# Mutating an antibody Fv against a Microcystis DUF4327 protein

The target was a DUF4327 domain-containing protein from Microcystis, possibly just one domain of it. The site combined helical and loop residues, mixing acidic side chains with aromatic and aliphatic ones.

Target sequence: MTKQAVAHPMVKFQRKASKWIDAKVVKPSDSIWKLALLYGDEWAYWKQELLDFGFSMQDPLSEVVAVEAWDEE

Starting Fv: VH: QVQLKESGPGLVAPSQSLSITCTVSGFSLTDYSVHWVRQPPGKGLEWLGVIFISGYTAYNSALMSRLSINRDNSKSQVFLKLNSLQTDDTAIYYCARVGWLGESWSVYWGQGTLVTVSA VL: DIQMTQSPASLSASVGETVTITCRASENIKNRLAWYQHKQGKSPQLLVYNADNLEEGVPSRFSGSGSGTQFSLKINSLQPEDFGSYYCQHNFNGRRTFGGGTKLEIK

This is the structural model for those sequences.
Amino acid sequence: MTKQAVAHPMVKFQRKASKWIDAKVVKPSDSIWKLALLYGDEWAYWKQELLDFGFSMQDPLSEVVAVEAWDEE
Amino acid sequence: QVQLKESGPGLVAPSQSLSITCTVSGFSLTDYSVHWVRQPPGKGLEWLGVIFISGYTAYNSALMSRLSINRDNSKSQVFLKLNSLQTDDTAIYYCARVGWLGESWSVYWGQGTLVTVSA
Amino acid sequence: DIQMTQSPASLSASVGETVTITCRASENIKNRLAWYQHKQGKSPQLLVYNADNLEEGVPSRFSGSGSGTQFSLKINSLQPEDFGSYYCQHNFNGRRTFGGGTKLEIK
């Protein structure tokens, strides 16, 4: 099974969201929309990735950070 | 003006490889994901895989050992490759742009291309 | 992969009847469920997204409902142009799975 050259984008998002939660910038119960201001210019990209992976902007951040495995390859 | 068009070989022998090109226009591959779907004659739709805006790929588990998806963003092309063809790989193959435009879900399909796997 | 179990596999109905097609997911997919119509010789056509949102241009006699693992597509007052195949598809977790399909025959 060939590994991809591109890292899974949701792993990157999850790590950053976890760091902001640990730093108390946002709460796990906050909606994903809350991150829009923190991302700034990058938000259009991440919004599309999140929607592609089945998240709603109203979903709580805890739903993203709770995912233990993104792929079943 | 969003358009997708599949281009494939038509007829291919078993054990060989299938290559299909999806040429897109009206959008950038860095902005929308592209999915591949097929339908064997007389059977249902089967999702094959996706290339996301990041370039990350995911595949139908039943086919992933034989299937790869690649793209060339500068040529606005997405490529499907399916190895070790069998006759039950005969199908109409579609590419589709899937994503959100504003708050709405949108799906644009190519017209499909028939690939027949026959000795 | 998340499995989608669609029923019935085929359905015959008369013009003017109301029919319901069901789809069950093997795990919670929230509202991430789409319904497609596929007529022979054409590309698939989106009818409903996110379980109950009707796509633009789709007649209001179509409606979707459900969440979690149980979903339905309802077609009121069946018309001759409604014959064809219907598929549910989840879009949860970045991957997709179609249901097995329902062939709707008018008659």

Numbering runs sequentially along each chain instead of following an antibody scheme. Binder residues are marked VH or VL, and "the parent" means the best design at that point. Every structure and outcome here was computed, not measured.

## 1. VH isoleucine 53 to tryptophan

Compared with the parent, this mutant showed a large loss of predicted affinity. VH Ile53, in CDR-H2, had rested against target Tyr45 and Glu49. The much larger indole may not have fitted there, though the mutant could not be placed reliably.

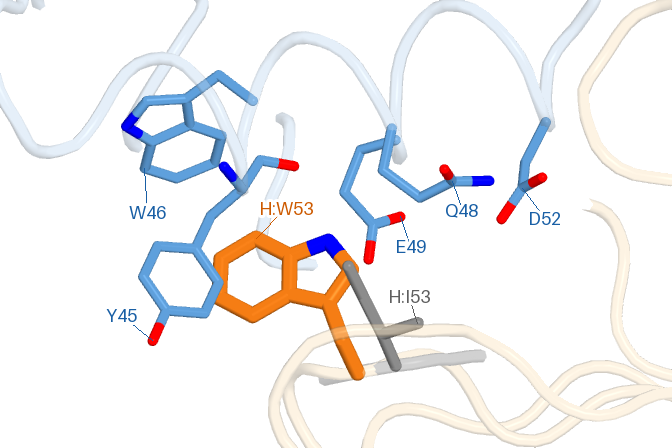
VH isoleucine 53 (gray) to tryptophan (orange), with target Tyr45, Gln48 and Glu49 in blue. Throughout, dashed lines are the polar contacts of just the one model drawn; the discussion ignores those that don't recur across predictions.

## 2. VH phenylalanine 52 to tryptophan

With tryptophan here, predicted binding got far worse. VH Phe52 had laid its CDR-H2 ring against target Asp52 and Phe53. No trustworthy complex emerged, which suggested that aromatic character alone was not enough and ring size or shape mattered.

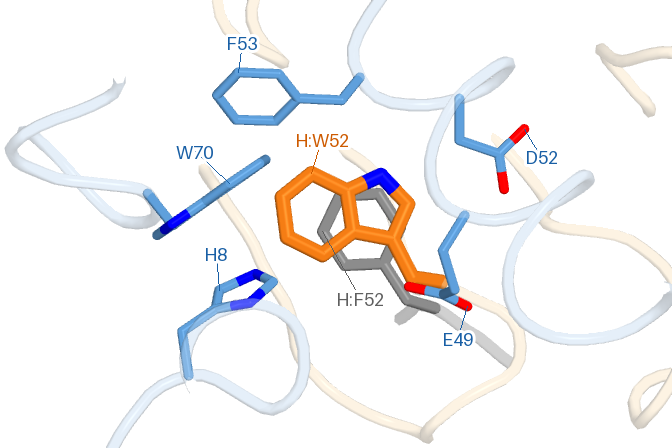
VH phenylalanine 52 to tryptophan, near target Asp52 and Phe53.

## 3. VH tyrosine 32 to phenylalanine and VH tyrosine 56 to lysine

For this pair, the direction of predicted binding was steeply downward. VH Tyr32 in CDR-H1 had only grazed target Gln48, whereas VH Tyr56 in CDR-H2 had covered target Gln4, Val6, His8 and Pro9. A flexible lysine might replace that broad ring poorly, but the mutant's pose was uncertain and neither mutation was tested alone.

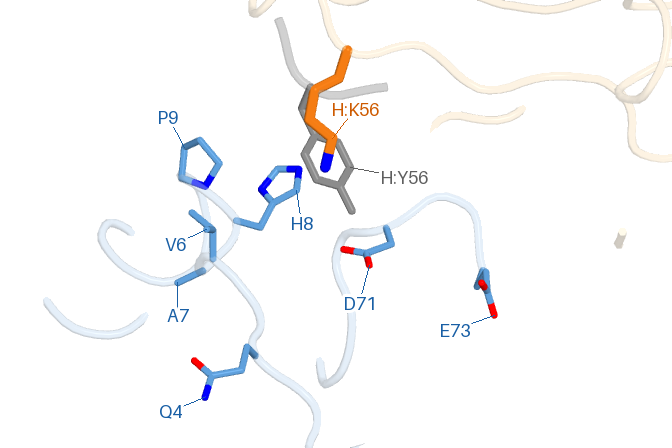
VH tyrosine 56 to lysine, with target Gln4, Val6, His8 and Pro9.

## 4. VH tyrosine 56 to serine and VL phenylalanine 92 to tyrosine

Once the binder took on both mutations, its modelled engagement was severely impaired, with no dependable pose. Serine was probably too small to cover the target patch from Gln4 to Pro9. VL Phe92 in CDR-L3 had only brushed target Phe53 and Gly54, but the added hydroxyl could also have contributed.

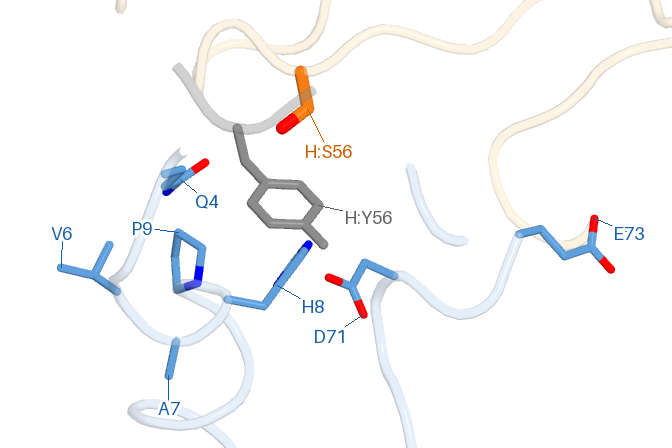
VH tyrosine 56 to serine, beside target Val6, His8 and Pro9.

## 5. VH serine 54 to aspartate

Relative to the parent, the aspartate mutant lost a great deal of predicted affinity. VH Ser54 in CDR-H2 had touched target Pro9 and hydrogen-bonded to target Glu49. Aspartate would put a negative charge beside that carboxylate in place of a hydrogen-bond donor, a plausible cause that the uncertain structure could not confirm.

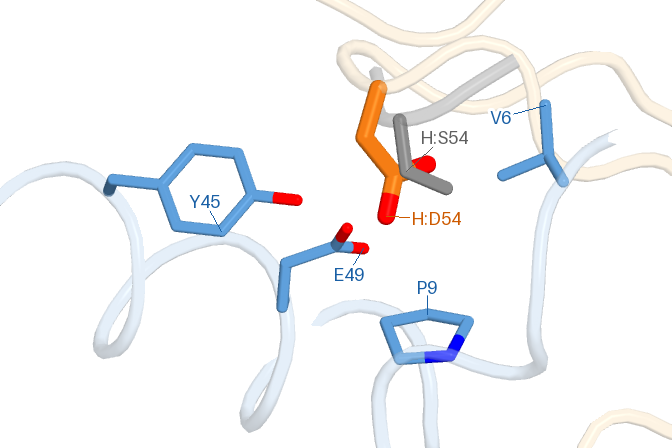
VH serine 54 to aspartate, overlaid on the parent's pose near target Pro9 and Glu49.

## 6. VH isoleucine 53 to asparagine and VH tryptophan 100 to methionine

When it came to this pair, computed binding got much worse. VH Ile53 had offered a nonpolar surface to target Tyr45 and Glu49, while VH Trp100 in CDR-H3 had met target Leu51 and made a backbone hydrogen bond to Gln48. Either replacement could have weakened packing, and no reliable arrangement was found.

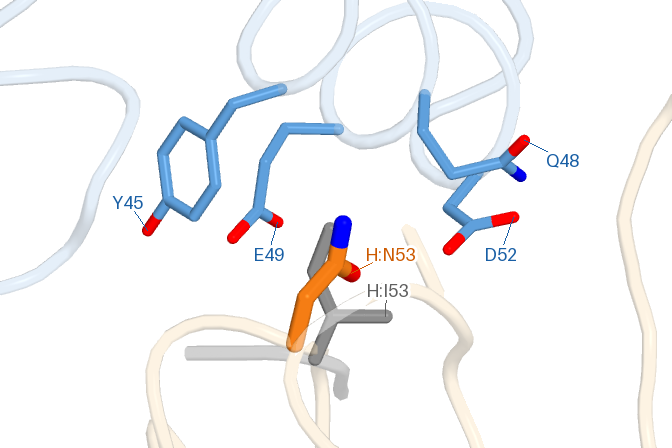
VH isoleucine 53 to asparagine, near target Tyr45 and Glu49.

## 7. VL arginine 32 to phenylalanine

The predicted effect on binding was sharply downward. VL Arg32 in CDR-L1 had lain against target Gly54 and Phe55, hydrogen-bonded to the Gly54 backbone and formed a salt bridge with Asp59. Phenylalanine offers neither the charge nor the side-chain donors, which probably explained the drop, although its placement was unresolved.

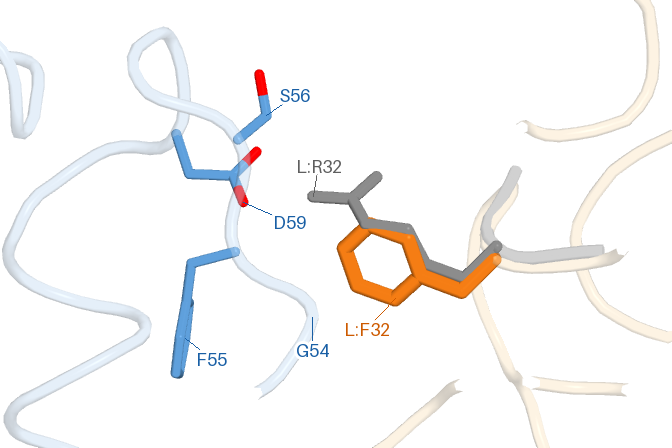
VL arginine 32 to phenylalanine, overlaid on the parent's pose near target Gly54 and Asp59.

## 8. VH glycine 99 to serine and VL glycine 94 to arginine

With both glycines replaced, engagement was expected to be badly impaired. VH Gly99 in CDR-H3 had skimmed target Gln48, and VL Gly94 in CDR-L3 had skimmed target Asp52 and Phe53. These light contacts explained little, and the mutant had no clear pose. Either position may have needed glycine's small size or backbone freedom.

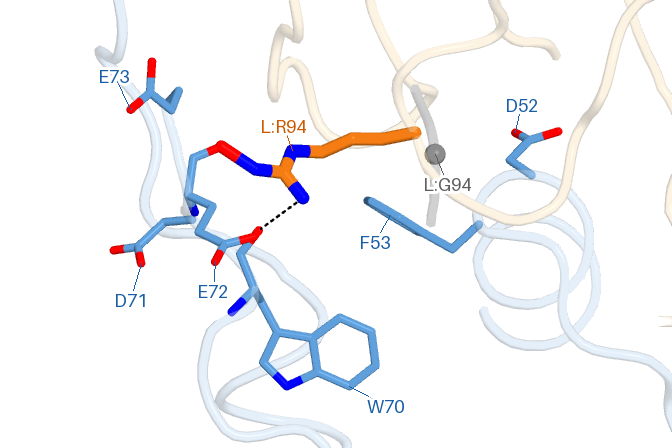
VL glycine 94 to arginine, with target Asp52, Phe53 and Trp70.

## 9. VH tyrosine 56 to tryptophan and VL arginine 32 to lysine

Against the parent, this mutant showed a large fall in predicted affinity and could not be positioned with confidence. Both swaps looked conservative, but tryptophan changes the ring shape facing target His8 and Pro9. Lysine lacks the branched guanidinium that may have let arginine reach both target Gly54 and Asp59. Their effects could not be separated.

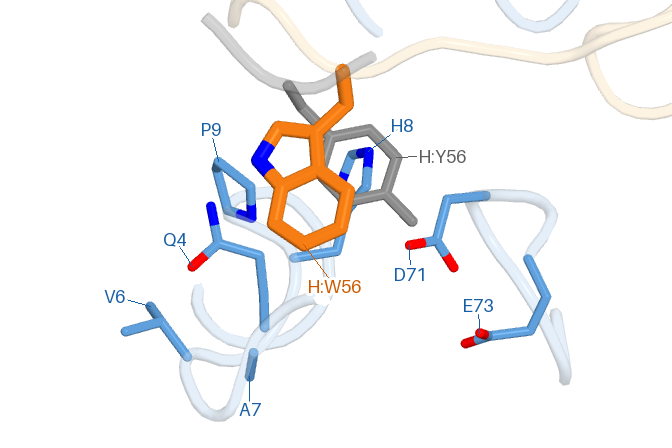
VH tyrosine 56 to tryptophan, with target Gln4, Val6, His8 and Pro9.

## 10. VH threonine 57 to alanine and VH serine 104 to alanine

With these alanines, predicted binding got better, and the mutant became the parent. VH Ala57 in CDR-H2 kept the backbone hydrogen bond to target Gln4 while giving up threonine's side-chain bond, so the hydroxyl appeared dispensable. VH position 104 in CDR-H3 had no consistent target contact before or after. The contacts did not explain the gain, and neither mutation could be credited alone.

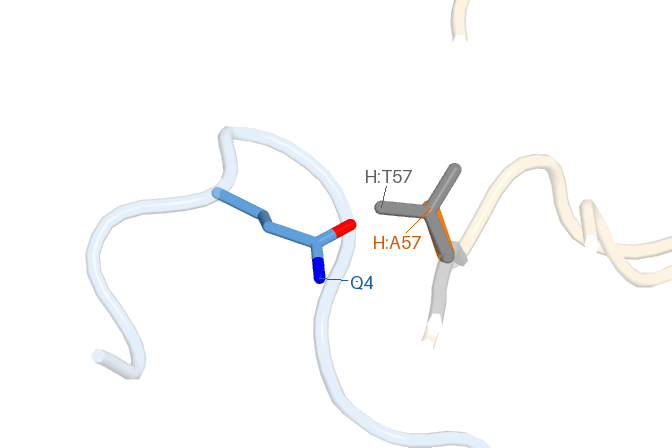
VH threonine 57 to alanine, beside target Gln4.

## 11. VH tryptophan 100 to glutamine

Glutamine sent predicted binding downward, so the parent stayed. VH Trp100 had leaned on target Leu51, whereas glutamine made only faint contact with target Gln48. A new hydrogen bond from VH Ser33 to target Asp52 apparently did not make up for removing the large ring.

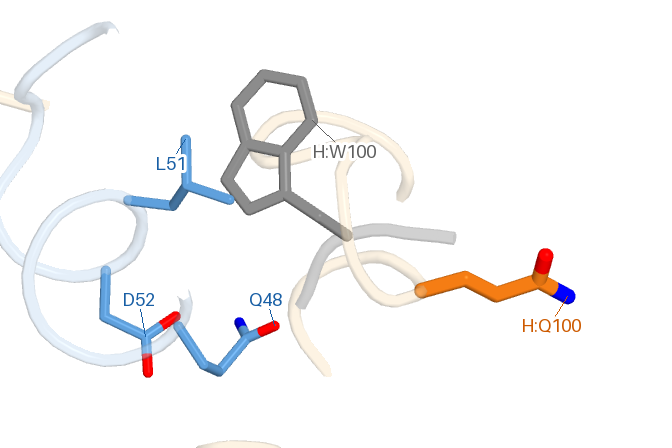
VH tryptophan 100 to glutamine, with target Gln48, Leu51 and Asp52.

## 12. VH valine 98 to threonine

When the binder took on threonine, its modelled engagement was enhanced, making this the new parent. VH Val98 in CDR-H3 had lightly touched target Asp52, and the similarly sized threonine brushed both Gln48 and Asp52. Elsewhere, VL Asn91 gained a hydrogen bond to the target Asp52 backbone, while VH Trp100 lost its contact with target Leu51. The benefit may have come from a small resettling of the interface, in which that tryptophan contact seemed expendable.

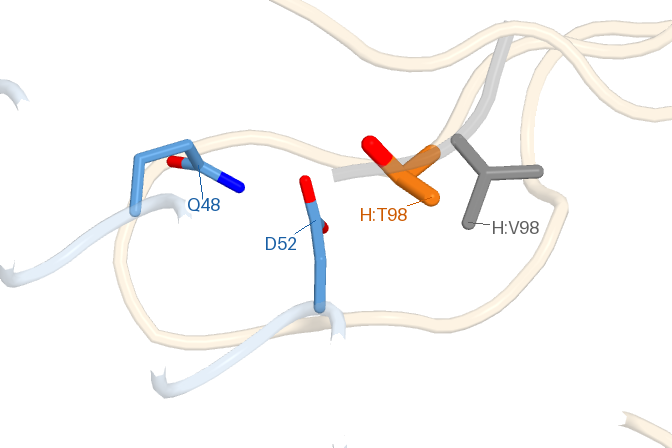
VH valine 98 to threonine, near target Gln48 and Asp52.

## 13. VH serine 33 to aspartate and VL asparagine 91 to tyrosine

Compared with the new parent, this mutant had far lower predicted affinity and no credible pose. VH Ser33 in CDR-H1 had sat at the edge of target Asp52, so aspartate risked charge repulsion. Tyrosine in CDR-L3 replaced the asparagine that had bonded to the same target residue's backbone. Either could have hurt.

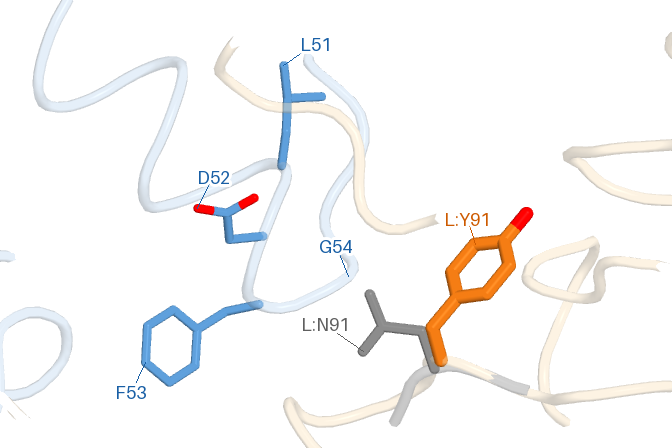
VL asparagine 91 to tyrosine, overlaid on the parent's pose near target Asp52 and Phe53.

## 14. VH threonine 98 to arginine

As for arginine, computed binding got far worse. The new contacts looked attractive: it hydrogen-bonded to target Gln48 and formed a salt bridge with target Asp52, which also gained a bond from VH Ser33. However, VL Lys30 lost a salt bridge to target Asp59, and VL Asn91 lost its bond to the Asp52 backbone. The long side chain seemed to win local contacts at the expense of the VL interface.

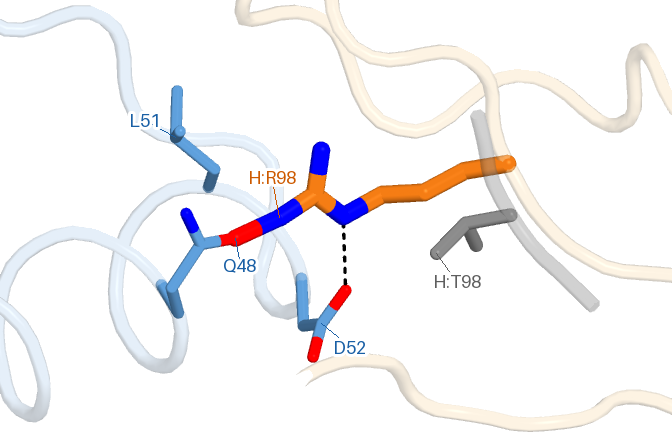
VH threonine 98 to arginine, with target Gln48, Leu51 and Asp52.

## 15. VL asparagine 91 to tyrosine

On its own, this mutation drove predicted binding steeply downward and left the pose uncertain. Trading the hydrogen bond to the target Asp52 backbone for a bulky ring was the likely cause. This change could therefore account for mutant 13, leaving the effect of VH Asp33 unknown.

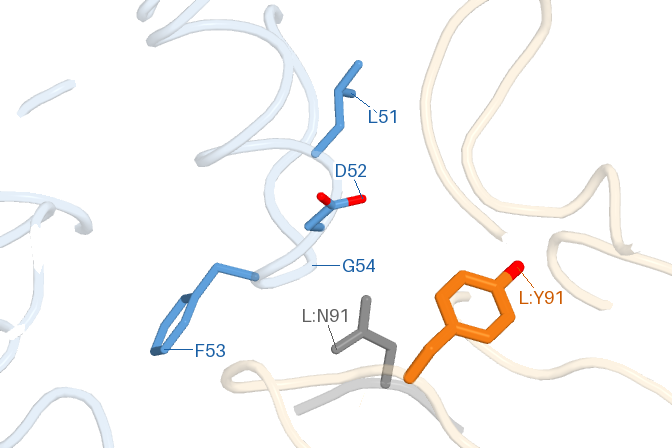
VL asparagine 91 to tyrosine, with target Leu51, Asp52, Phe53 and Gly54.

## 16. VH phenylalanine 52 to serine

With serine here, engagement was predicted to be greatly impaired. It still reached target Phe53 but no longer lay against Asp52, and VH Ser54 lost its contact with target Pro9. Since tryptophan had also fared poorly, phenylalanine seemed to match the available space.

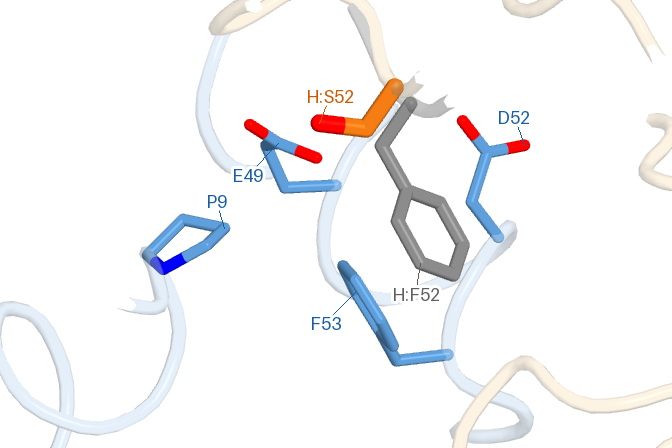
VH phenylalanine 52 to serine, with target Pro9, Asp52 and Phe53.

## The final design and what the target wanted

The best design was mutant 12, carrying VH threonine 57 to alanine, valine 98 to threonine and serine 104 to alanine. Its predicted binding was far better than that of the starting Fv, and its interface was modelled with confidence.

Final Fv: VH: QVQLKESGPGLVAPSQSLSITCTVSGFSLTDYSVHWVRQPPGKGLEWLGVIFISGYAAYNSALMSRLSINRDNSKSQVFLKLNSLQTDDTAIYYCARTGWLGEAWSVYWGQGTLVTVSA VL: DIQMTQSPASLSASVGETVTITCRASENIKNRLAWYQHKQGKSPQLLVYNADNLEEGVPSRFSGSGSGTQFSLKINSLQPEDFGSYYCQHNFNGRRTFGGGTKLEIK

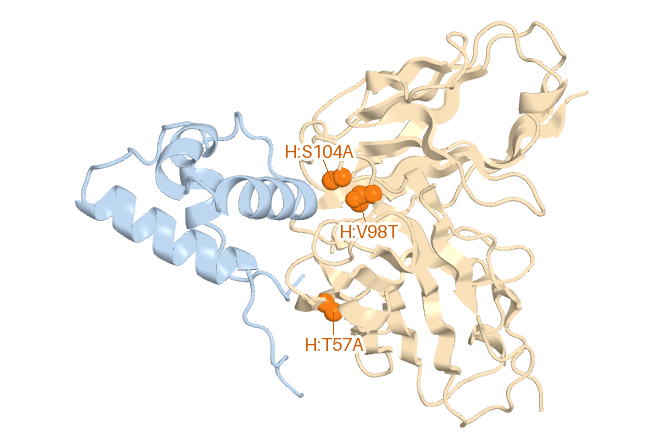
The final complex, with the target pale blue, the binder pale orange and the mutated side chains as orange spheres.

In CDR-H2, the predictions favored closely fitted side chains: a medium aromatic at VH 52 against target Asp52 and Phe53, a branched aliphatic at VH 53 against target Tyr45, and a small hydrogen-bond donor at VH 54 for target Glu49. VH Tyr56 covered the target patch around His8 and Pro9 and, in the final model, bonded to Asp71, although its replacements were only tested in pairs. At VH 57, a backbone bond to target Gln4 appeared sufficient.

In VL, the favored design set Lys30 and Arg32 against the acidic patch of target Asp59 and Glu63, while Asn91, Gly94 and Arg96 bonded to the target backbone at Asp52 and Phe53. In CDR-H3, the predictions preferred a compact polar threonine at VH 98 and tryptophan over glutamine at VH 100, with VH Ala104 resting against target Leu51 in the final model.

The predictions argued against extra bulk at VH 52, VH 53 or VL 91, removing the ring at VH 52, an acid beside target Glu49, and replacing VL Arg32 with a neutral ring. Even on this acidic surface, they did not favor a new salt bridge that came at the cost of existing contacts.